Fitting a minibinder to a Vibrio lysophospholipase

A tryptophan on a strand of our target offers a broad aromatic face, with leucines and a tyrosine nearby. The target is a lysophospholipase from Vibrio ishigakensis, possibly just one domain of it. Every complex here is a model, and every binding outcome is a prediction drawn from such models rather than a measurement.

The target sequence is: MQASYDNYLSETQAWVEKHRVFIGDNHQKELDAVLPFEIKPENPNGKGILLVHGLGDSPYSYTDIAPNLAKQGYLVRVILLPGHGTRAADLGLPELKDWQGVVKHHYELLSKKVDSVWLGGFSTGANLVTELAYQTPEVEGLLLFSPAFMPRDSMAKLSLMRTGL

Our 85-residue binder starts as: MKIKIEHIEKVTIEIDGKEREAKVYRVTVEKDGKKIEFEIVQSGDLVFVDLSEFPPPDDEEAVLVIYTDDIEEAVRKILSFLSLS

Folding the sequences together gives this model.
């Protein structure tokens, strides 16, 4: 795994450019939608947030949310999960531990750059960051988007019910 | 800045397919003559905030989750996350 996020971005771009089966004529637009990215805040608040997309999805899911967090002062990192961004058949190559390892690695890299780290995720990404947070007391908290919970995961879809008692 | 945390009621919530007791608190924050109110839900060592109660820029259904049994710590982290502290 890459020792710096800049190396991660560069190597991931080269890998995706080489291996992606492009759908349309505008290859750069497709790359922009699938590649991991970082947004450095103009006015840092000392915090970072690592965002993890869902199964079969991409960092594009965060293109509206990530800039808003950066405007609030967060160092924002959005990763691309292994087996994503190239072709559909590649989704079956990684094991769950490969995804967990990548999420943990990028948490560790981000934690060296900021005073505290938040984790966020959609669906499968929500499950991955929830599992890491259970193992990592230093994580400040979670931002969960429409989470999908698997039967073996520790988190279920949150619902609020009032009993009046 | 002044922060008031009031226990409002007990509710039942569902986590991982199981019902759990939870407490609802109203948080009132006053800063520079402005007042913001929102509700939080605590169940054991989990504190939840439904972010749909806050103004855009985020229209997504999102939940903030804090792992603590200390409601004051949870409120401080929530306000810090929202850049209100």
């Amino acid at each position: 795994m890459q020792a710096s996020y800049d190396n991660y971005l560069s190597e991931t771009q080269a890998w995706v450019e080489k291996h992606r089966v492009f759908i349309g004529d505008n290859h750069q637009k497709e790359l922009d939608a699938v590649l991991p990215f970082e947004i450095k805040p103009e006015n840092p608040n000392g915090k970072g947030i690592l965002l993890v997309h869902g199964l079969g999805d991409s960092p594009y899911s965060y293109t509206d949310i990530a800039p808003n967090l950066a405007k609030q002062g967060y160092l924002v990192r959005v990763i691309l999960l292994p087996g994503h961004g190239t072709r559909a058949a590649d989704l079956g190559l990684p094991e769950l531990k490969d995804w967990q390892g990548v999420v943990k690695h990028h948490y560790e890299l981000l934690s060296k750059k900021v005073d505290s780290v938040w984790l966020g995720g959609f669906s499968t990404g929500a499950n991955l960051v929830t599992e890491l947070a259970y193992q990592t007391p230093e994580v400040e908290g979670l931002l969960l988007f429409s989470p999908a919970f698997m039967p073996r995961d520790s988190m279920a879809k949150l619902s609020l019910m009032r009993t009046g008692l | 800045m002044k922060i008031k945390i009031e226990h409002i009621e007990k509710v039942t919530i569902e986590i991982d397919g199981k019902e759990r007791e939870a407490k609802v608190y109203r948080v009132t924050v006053e800063k520079d003559g402005k007042k913001i109110e929102f509700e939080i839900v605590q169940s054991g060592d989990l504190v939840f905030v439904d972010l749909s109660e806050f103004p855009p820029p985020d229209d997504e259904e999102a939940v903030l989750v804090i792992y603590t049994d200390d409601i004051e710590e949870a409120v401080r982290k929530i306000l810090s996350f929202l850049s209100l502290s």

The tryptophan is Trp118. At the outset, the binder's fifth strand pairs backbone to backbone with the target at Leu142 and Leu144, while binder Leu64, Ile66 and Phe81 lie against Trp118. Each variant is made from the current lead, the best design so far, and compared with it.

We begin with two replacements, aspartate 50 to asparagine and glutamate 61 to asparagine, and the variant scores above the starting design. Position 50, on the fourth strand, goes from no steady contact to grazing target Arg162. In a loop, Glu61 had a backbone hydrogen bond to target Ser146, whereas Asn61 only brushes that area in a shifted pose. Shedding negative charge may help, but these contacts don't explain the gain. Both asparagines are carried forward.

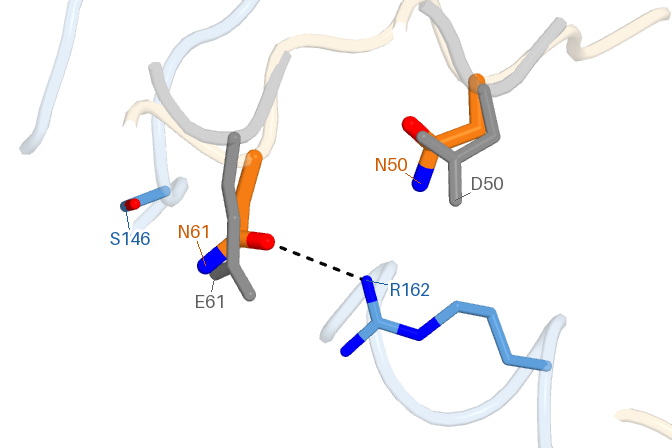
Glutamate 61 to asparagine and aspartate 50 to asparagine near target Ser146 and Arg162, with old side chains gray, new ones orange and target residues blue. The close-ups each come from a single predicted structure, whose polar contacts are dashed; the text goes by what most predictions agree on, which may be fewer bonds.

Phenylalanine 48 to tyrosine, together with phenylalanine 81 to valine, scores far below the lead. No reliable pose emerges, so we have only the old contacts to go on. Phe48, on the fourth strand, just grazed target Met161, but Phe81, in the binder's helix, rested against target Tyr74 and Trp118. A small valine probably cannot fill that aromatic corner, though the paired change leaves the cause uncertain.

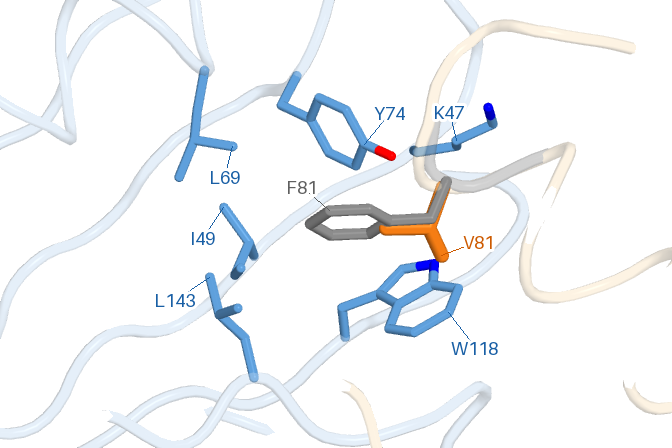
Phenylalanine 81 to valine, laid onto the earlier pose, among target Tyr74, Trp118 and Leu143.

With aspartate 16 to glutamate, the variant scores level with the lead. The longer loop side chain settles against target Phe149, which aspartate only skimmed. The added contact brings no predicted benefit, and Asp16 stays.

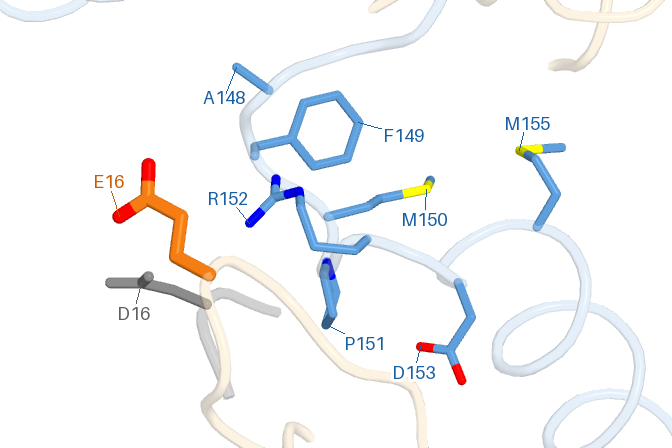
Aspartate 16 to glutamate beside target Phe149, Met150 and Pro151.

Valine 11 to isoleucine leaves the standing essentially unchanged. Neither side chain, on the first strand, holds a steady target contact here, so the extra carbon presumably has little to act on. We keep valine.

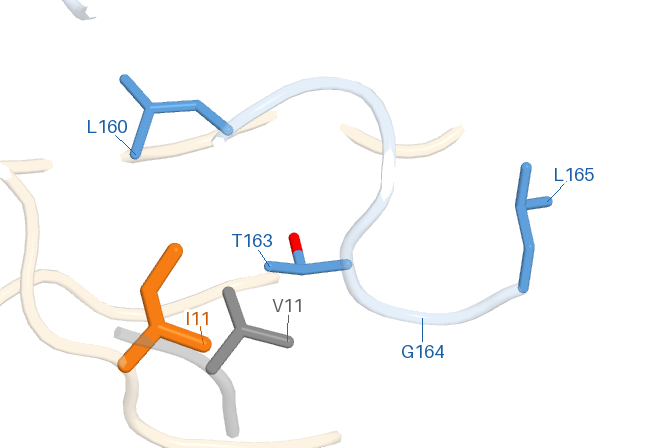
Valine 11 to isoleucine, with target Leu160, Thr163 and Leu165.

Next come glutamate 9 to lysine and leucine 64 to phenylalanine, which score far below the lead and leave the model unsure where the binder sits. Glu9, on the first strand, had no steady partner, while Leu64 fitted against target Trp118 and Leu143. A rigid ring may crowd that space, although the charge reversal could also contribute.

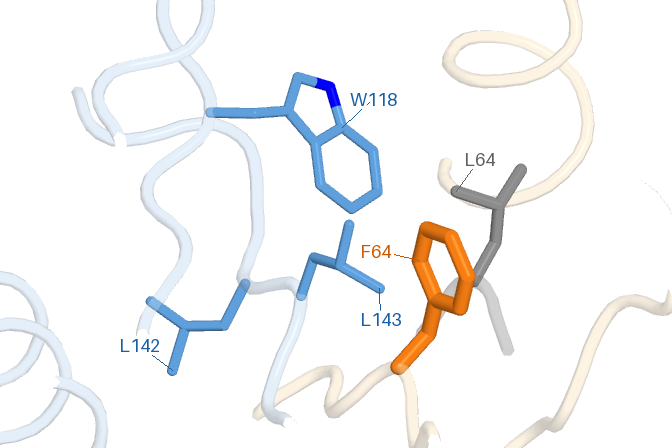
Leucine 64 to phenylalanine, with target Trp118, Leu142 and Leu143.

Glutamate 60 to tyrosine scores above the lead. In this loop, glutamate made only glancing contact with target Phe145. Tyrosine lies against target Ile65 and Leu69 and hydrogen bonds to Gln72, suggesting that a ring with a polar tip suits a greasy helix surface with polar edges. As the pose moves, binder Glu14 gains a salt bridge to target Lys157, and binder Lys77 loses a hydrogen bond to the backbone of target Glu140. Tyr60 joins the lead.

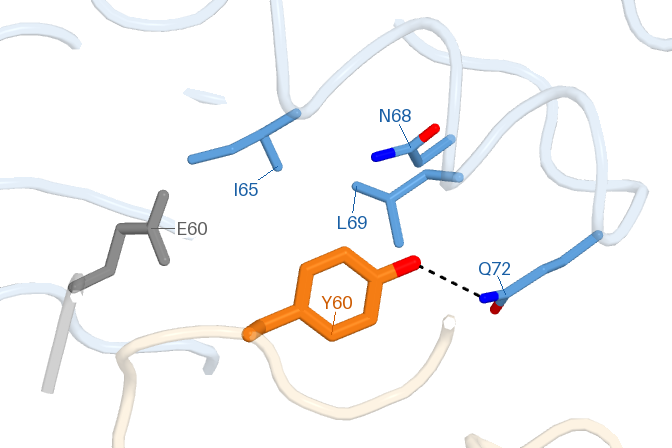
Glutamate 60 to tyrosine, with the old binder laid onto the new pose, near target Ile65, Asn68, Leu69 and Gln72.

Now take proline 57 to leucine with serine 83 to asparagine: this variant scores above the current lead. Both old loop residues merely brushed target Gln72. Leu57 covers target Ile65 and Leu69, while the amide-bearing Asn83 hydrogen bonds to target Asn45, Lys47 and the backbone of Gln72. Binder Tyr60 trades Leu69 for Phe145, the Lys77 bond returns, and the Glu14 salt bridge goes. Either replacement could be responsible, and both are kept.

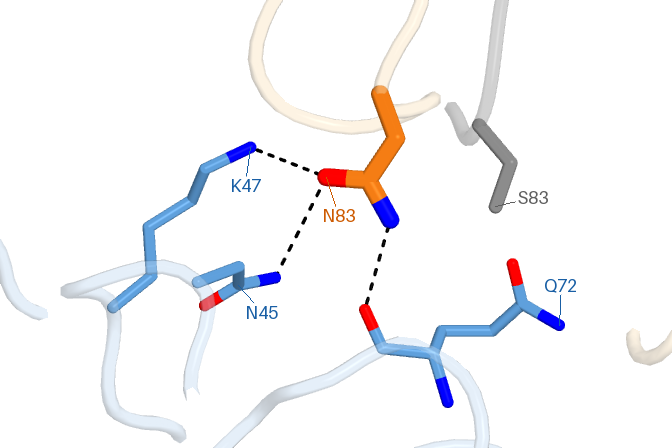
Serine 83 to asparagine among target Asn45, Lys47 and Gln72.

Changing tyrosine 60 to valine and leucine 64 to isoleucine gives a variant that scores below the lead. Valine still touches target Ile65 and Phe145, but lacks the hydrogen bonds that tyrosine now makes to Asp64 and Asn68. Isoleucine keeps target Trp118 and loses Leu143. Both sites remain hydrophobic, so reach and shape seem to matter too, though we cannot divide the cost between them.

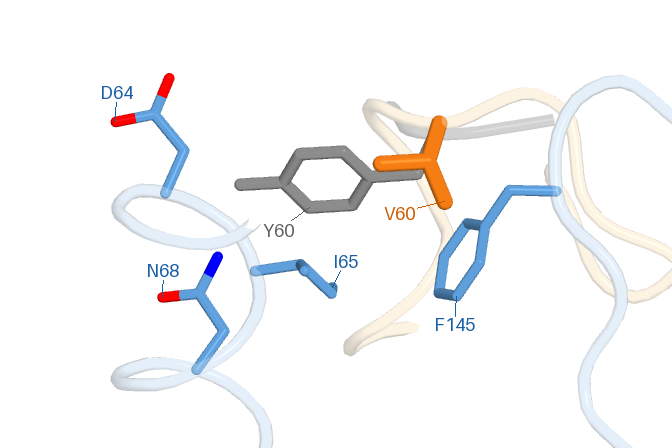
Tyrosine 60 to valine, with target Asp64, Ile65, Asn68 and Phe145.

Isoleucine 66 to glutamate plus serine 80 to glycine scores far below the lead. Position 66 still meets target Trp118, but now sets a carboxylate against the ring, probably a poor exchange for hydrocarbon. Glycine keeps the backbone bond to target Lys47, loses serine's side-chain bond, and may loosen the binder's helix. The Lys77 hydrogen bond disappears as well. Either change could be costly.

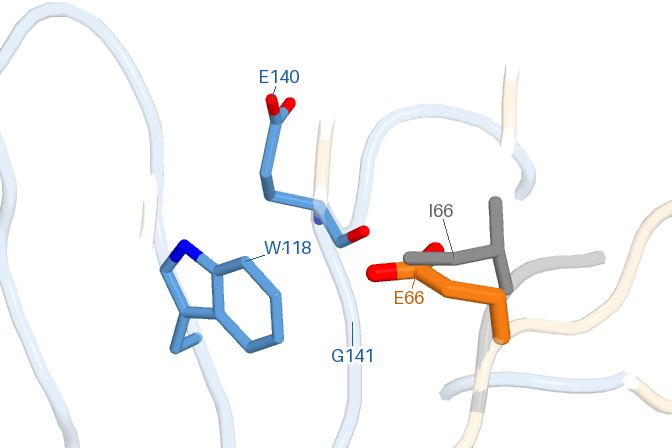
Isoleucine 66 to glutamate near target Trp118, Glu140 and Gly141.

For glutamate 14 to proline with alanine 62 to proline, the variant scores below the lead. Position 14, lately without a steady contact, now skims the target loop from Phe149 to Ser154, and position 62 stays against target Phe145. Both sit in strands, where proline's constrained backbone and missing amide hydrogen may disturb the sheet.

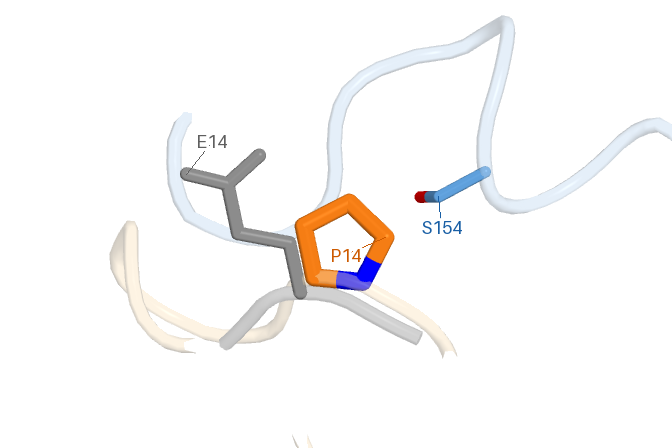
Glutamate 14 to proline, with the old binder laid onto the new pose, near target Ser154.

Isoleucine 15 to leucine and asparagine 61 to aspartate together score about even with the lead. Position 15, on the first strand, has no steady contact either way. Asn61 has by now recovered the backbone bond to target Ser146, and aspartate keeps it, as a main-chain interaction allows. This cautions us against crediting the first gain to lost charge at 61. The lead stays as it is.

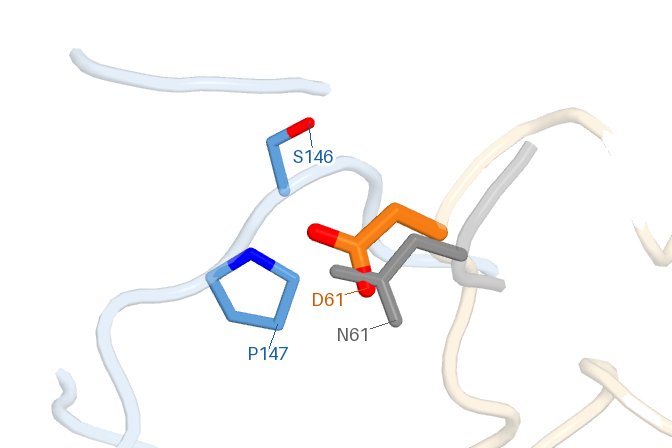
Asparagine 61 to aspartate beside target Ser146 and Pro147.

Phenylalanine 81 to arginine, paired with asparagine 83 to aspartate, scores far below the lead. Neither new residue holds a steady contact. Gone are the packing of Phe81 against target Tyr74, Trp118 and Leu143, and the hydrogen bonds of Asn83. The binder shifts, with its Ile15 and Arg20 finding target Glu131, while its Leu64 leaves Leu143. Charges seem ill suited to this corner, though neither is tested alone.

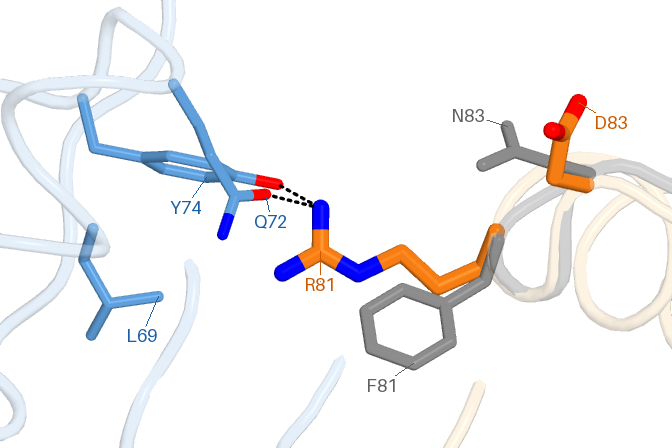
Phenylalanine 81 to arginine and asparagine 83 to aspartate, with the old binder laid onto the new pose, near target Leu69, Gln72 and Tyr74.

Threonine 12 to tyrosine with phenylalanine 48 to tryptophan scores neither above nor below the lead to any clear degree. Position 12, on the first strand, loses a faint touch on target Met161, and position 48 gains one on Met150. Neither is kept. That 48 accepts a larger ring here points, tentatively, to Val81 as the trouble in the earlier pair.

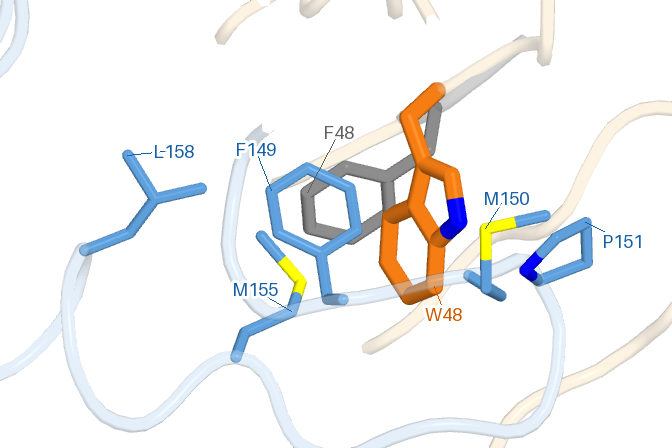
Phenylalanine 48 to tryptophan near target Phe149, Met150, Pro151 and Leu158.

A variant carrying leucine 82 to methionine scores below the lead. Neither residue makes steady contact with the target, so the interface offers no direct explanation. Perhaps leucine better supports the binder's own helix packing.

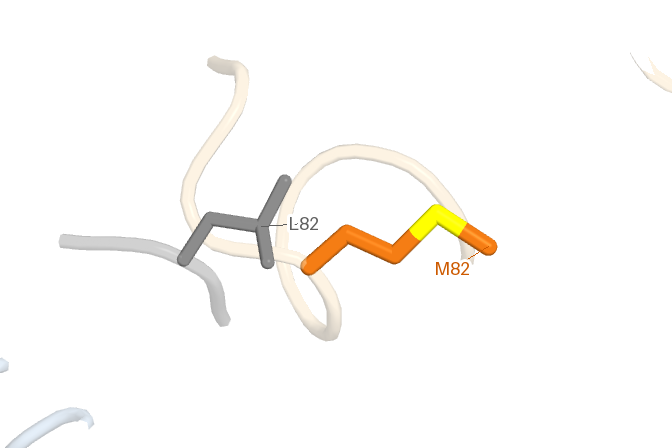
Leucine 82 to methionine, with no target residue close enough to be drawn.

Tyrosine 67 to leucine scores above the lead. On the fifth strand, tyrosine lay against target Ala133 and Tyr134. Leucine keeps both and adds Leu142, suggesting that a compact aliphatic group nestles better here. The gain comes despite the loss of the Lys77 hydrogen bond, and Leu67 is kept.

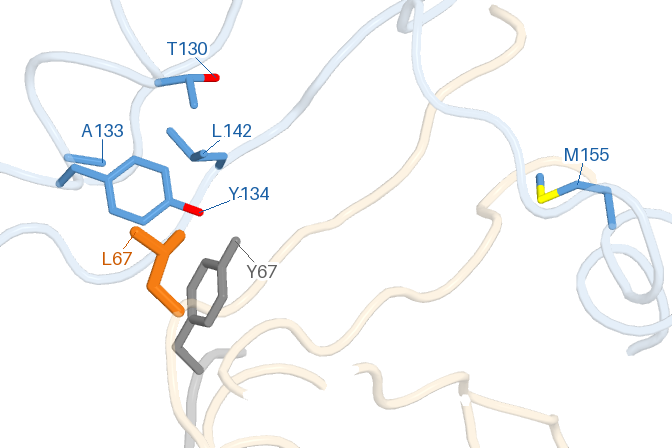
Tyrosine 67 to leucine among target Ala133, Tyr134 and Leu142.

That variant is the overall best. Carrying Asn50, Leu57, Tyr60, Asn61, Leu67 and Asn83, it scores far above the starting design, with a confidently predicted interface.

Its sequence is: MKIKIEHIEKVTIEIDGKEREAKVYRVTVEKDGKKIEFEIVQSGDLVFVNLSEFPPLDDYNAVLVILTDDIEEAVRKILSFLNLS

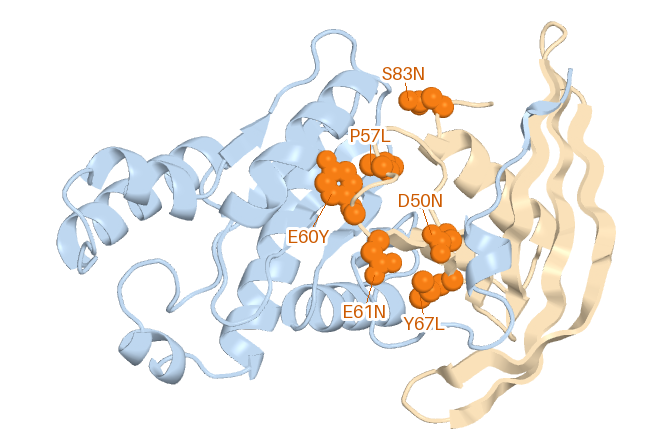
The final complex, with the target pale blue, the binder pale orange and side chains that differ from the start as orange spheres.

So what does this target want? The predictions favor an edge strand whose backbone, at binder positions 61, 63 and 65, pairs with target Ser146, Leu144 and Leu142. Around target Trp118 they favor leucine at 64, isoleucine at 66 and phenylalanine at 81, with leucine at 67 reaching Ala133, Tyr134 and Leu142. Against the target helix bearing Ile65, they favor leucine at 57 and tyrosine at 60, whose hydroxyl can reach polar neighbors. Near target Lys47, they favor neutral hydrogen bonders, serine at 80 and asparagine at 83.

The support is firmest for Tyr60 and Leu67, each introduced alone, and Leu82 is worth keeping despite lying off the interface. Mostly on the evidence of paired replacements, the models argue against charges at 66 and 81, a small side chain at 81, reshaping Leu64, and prolines in the contacting strands.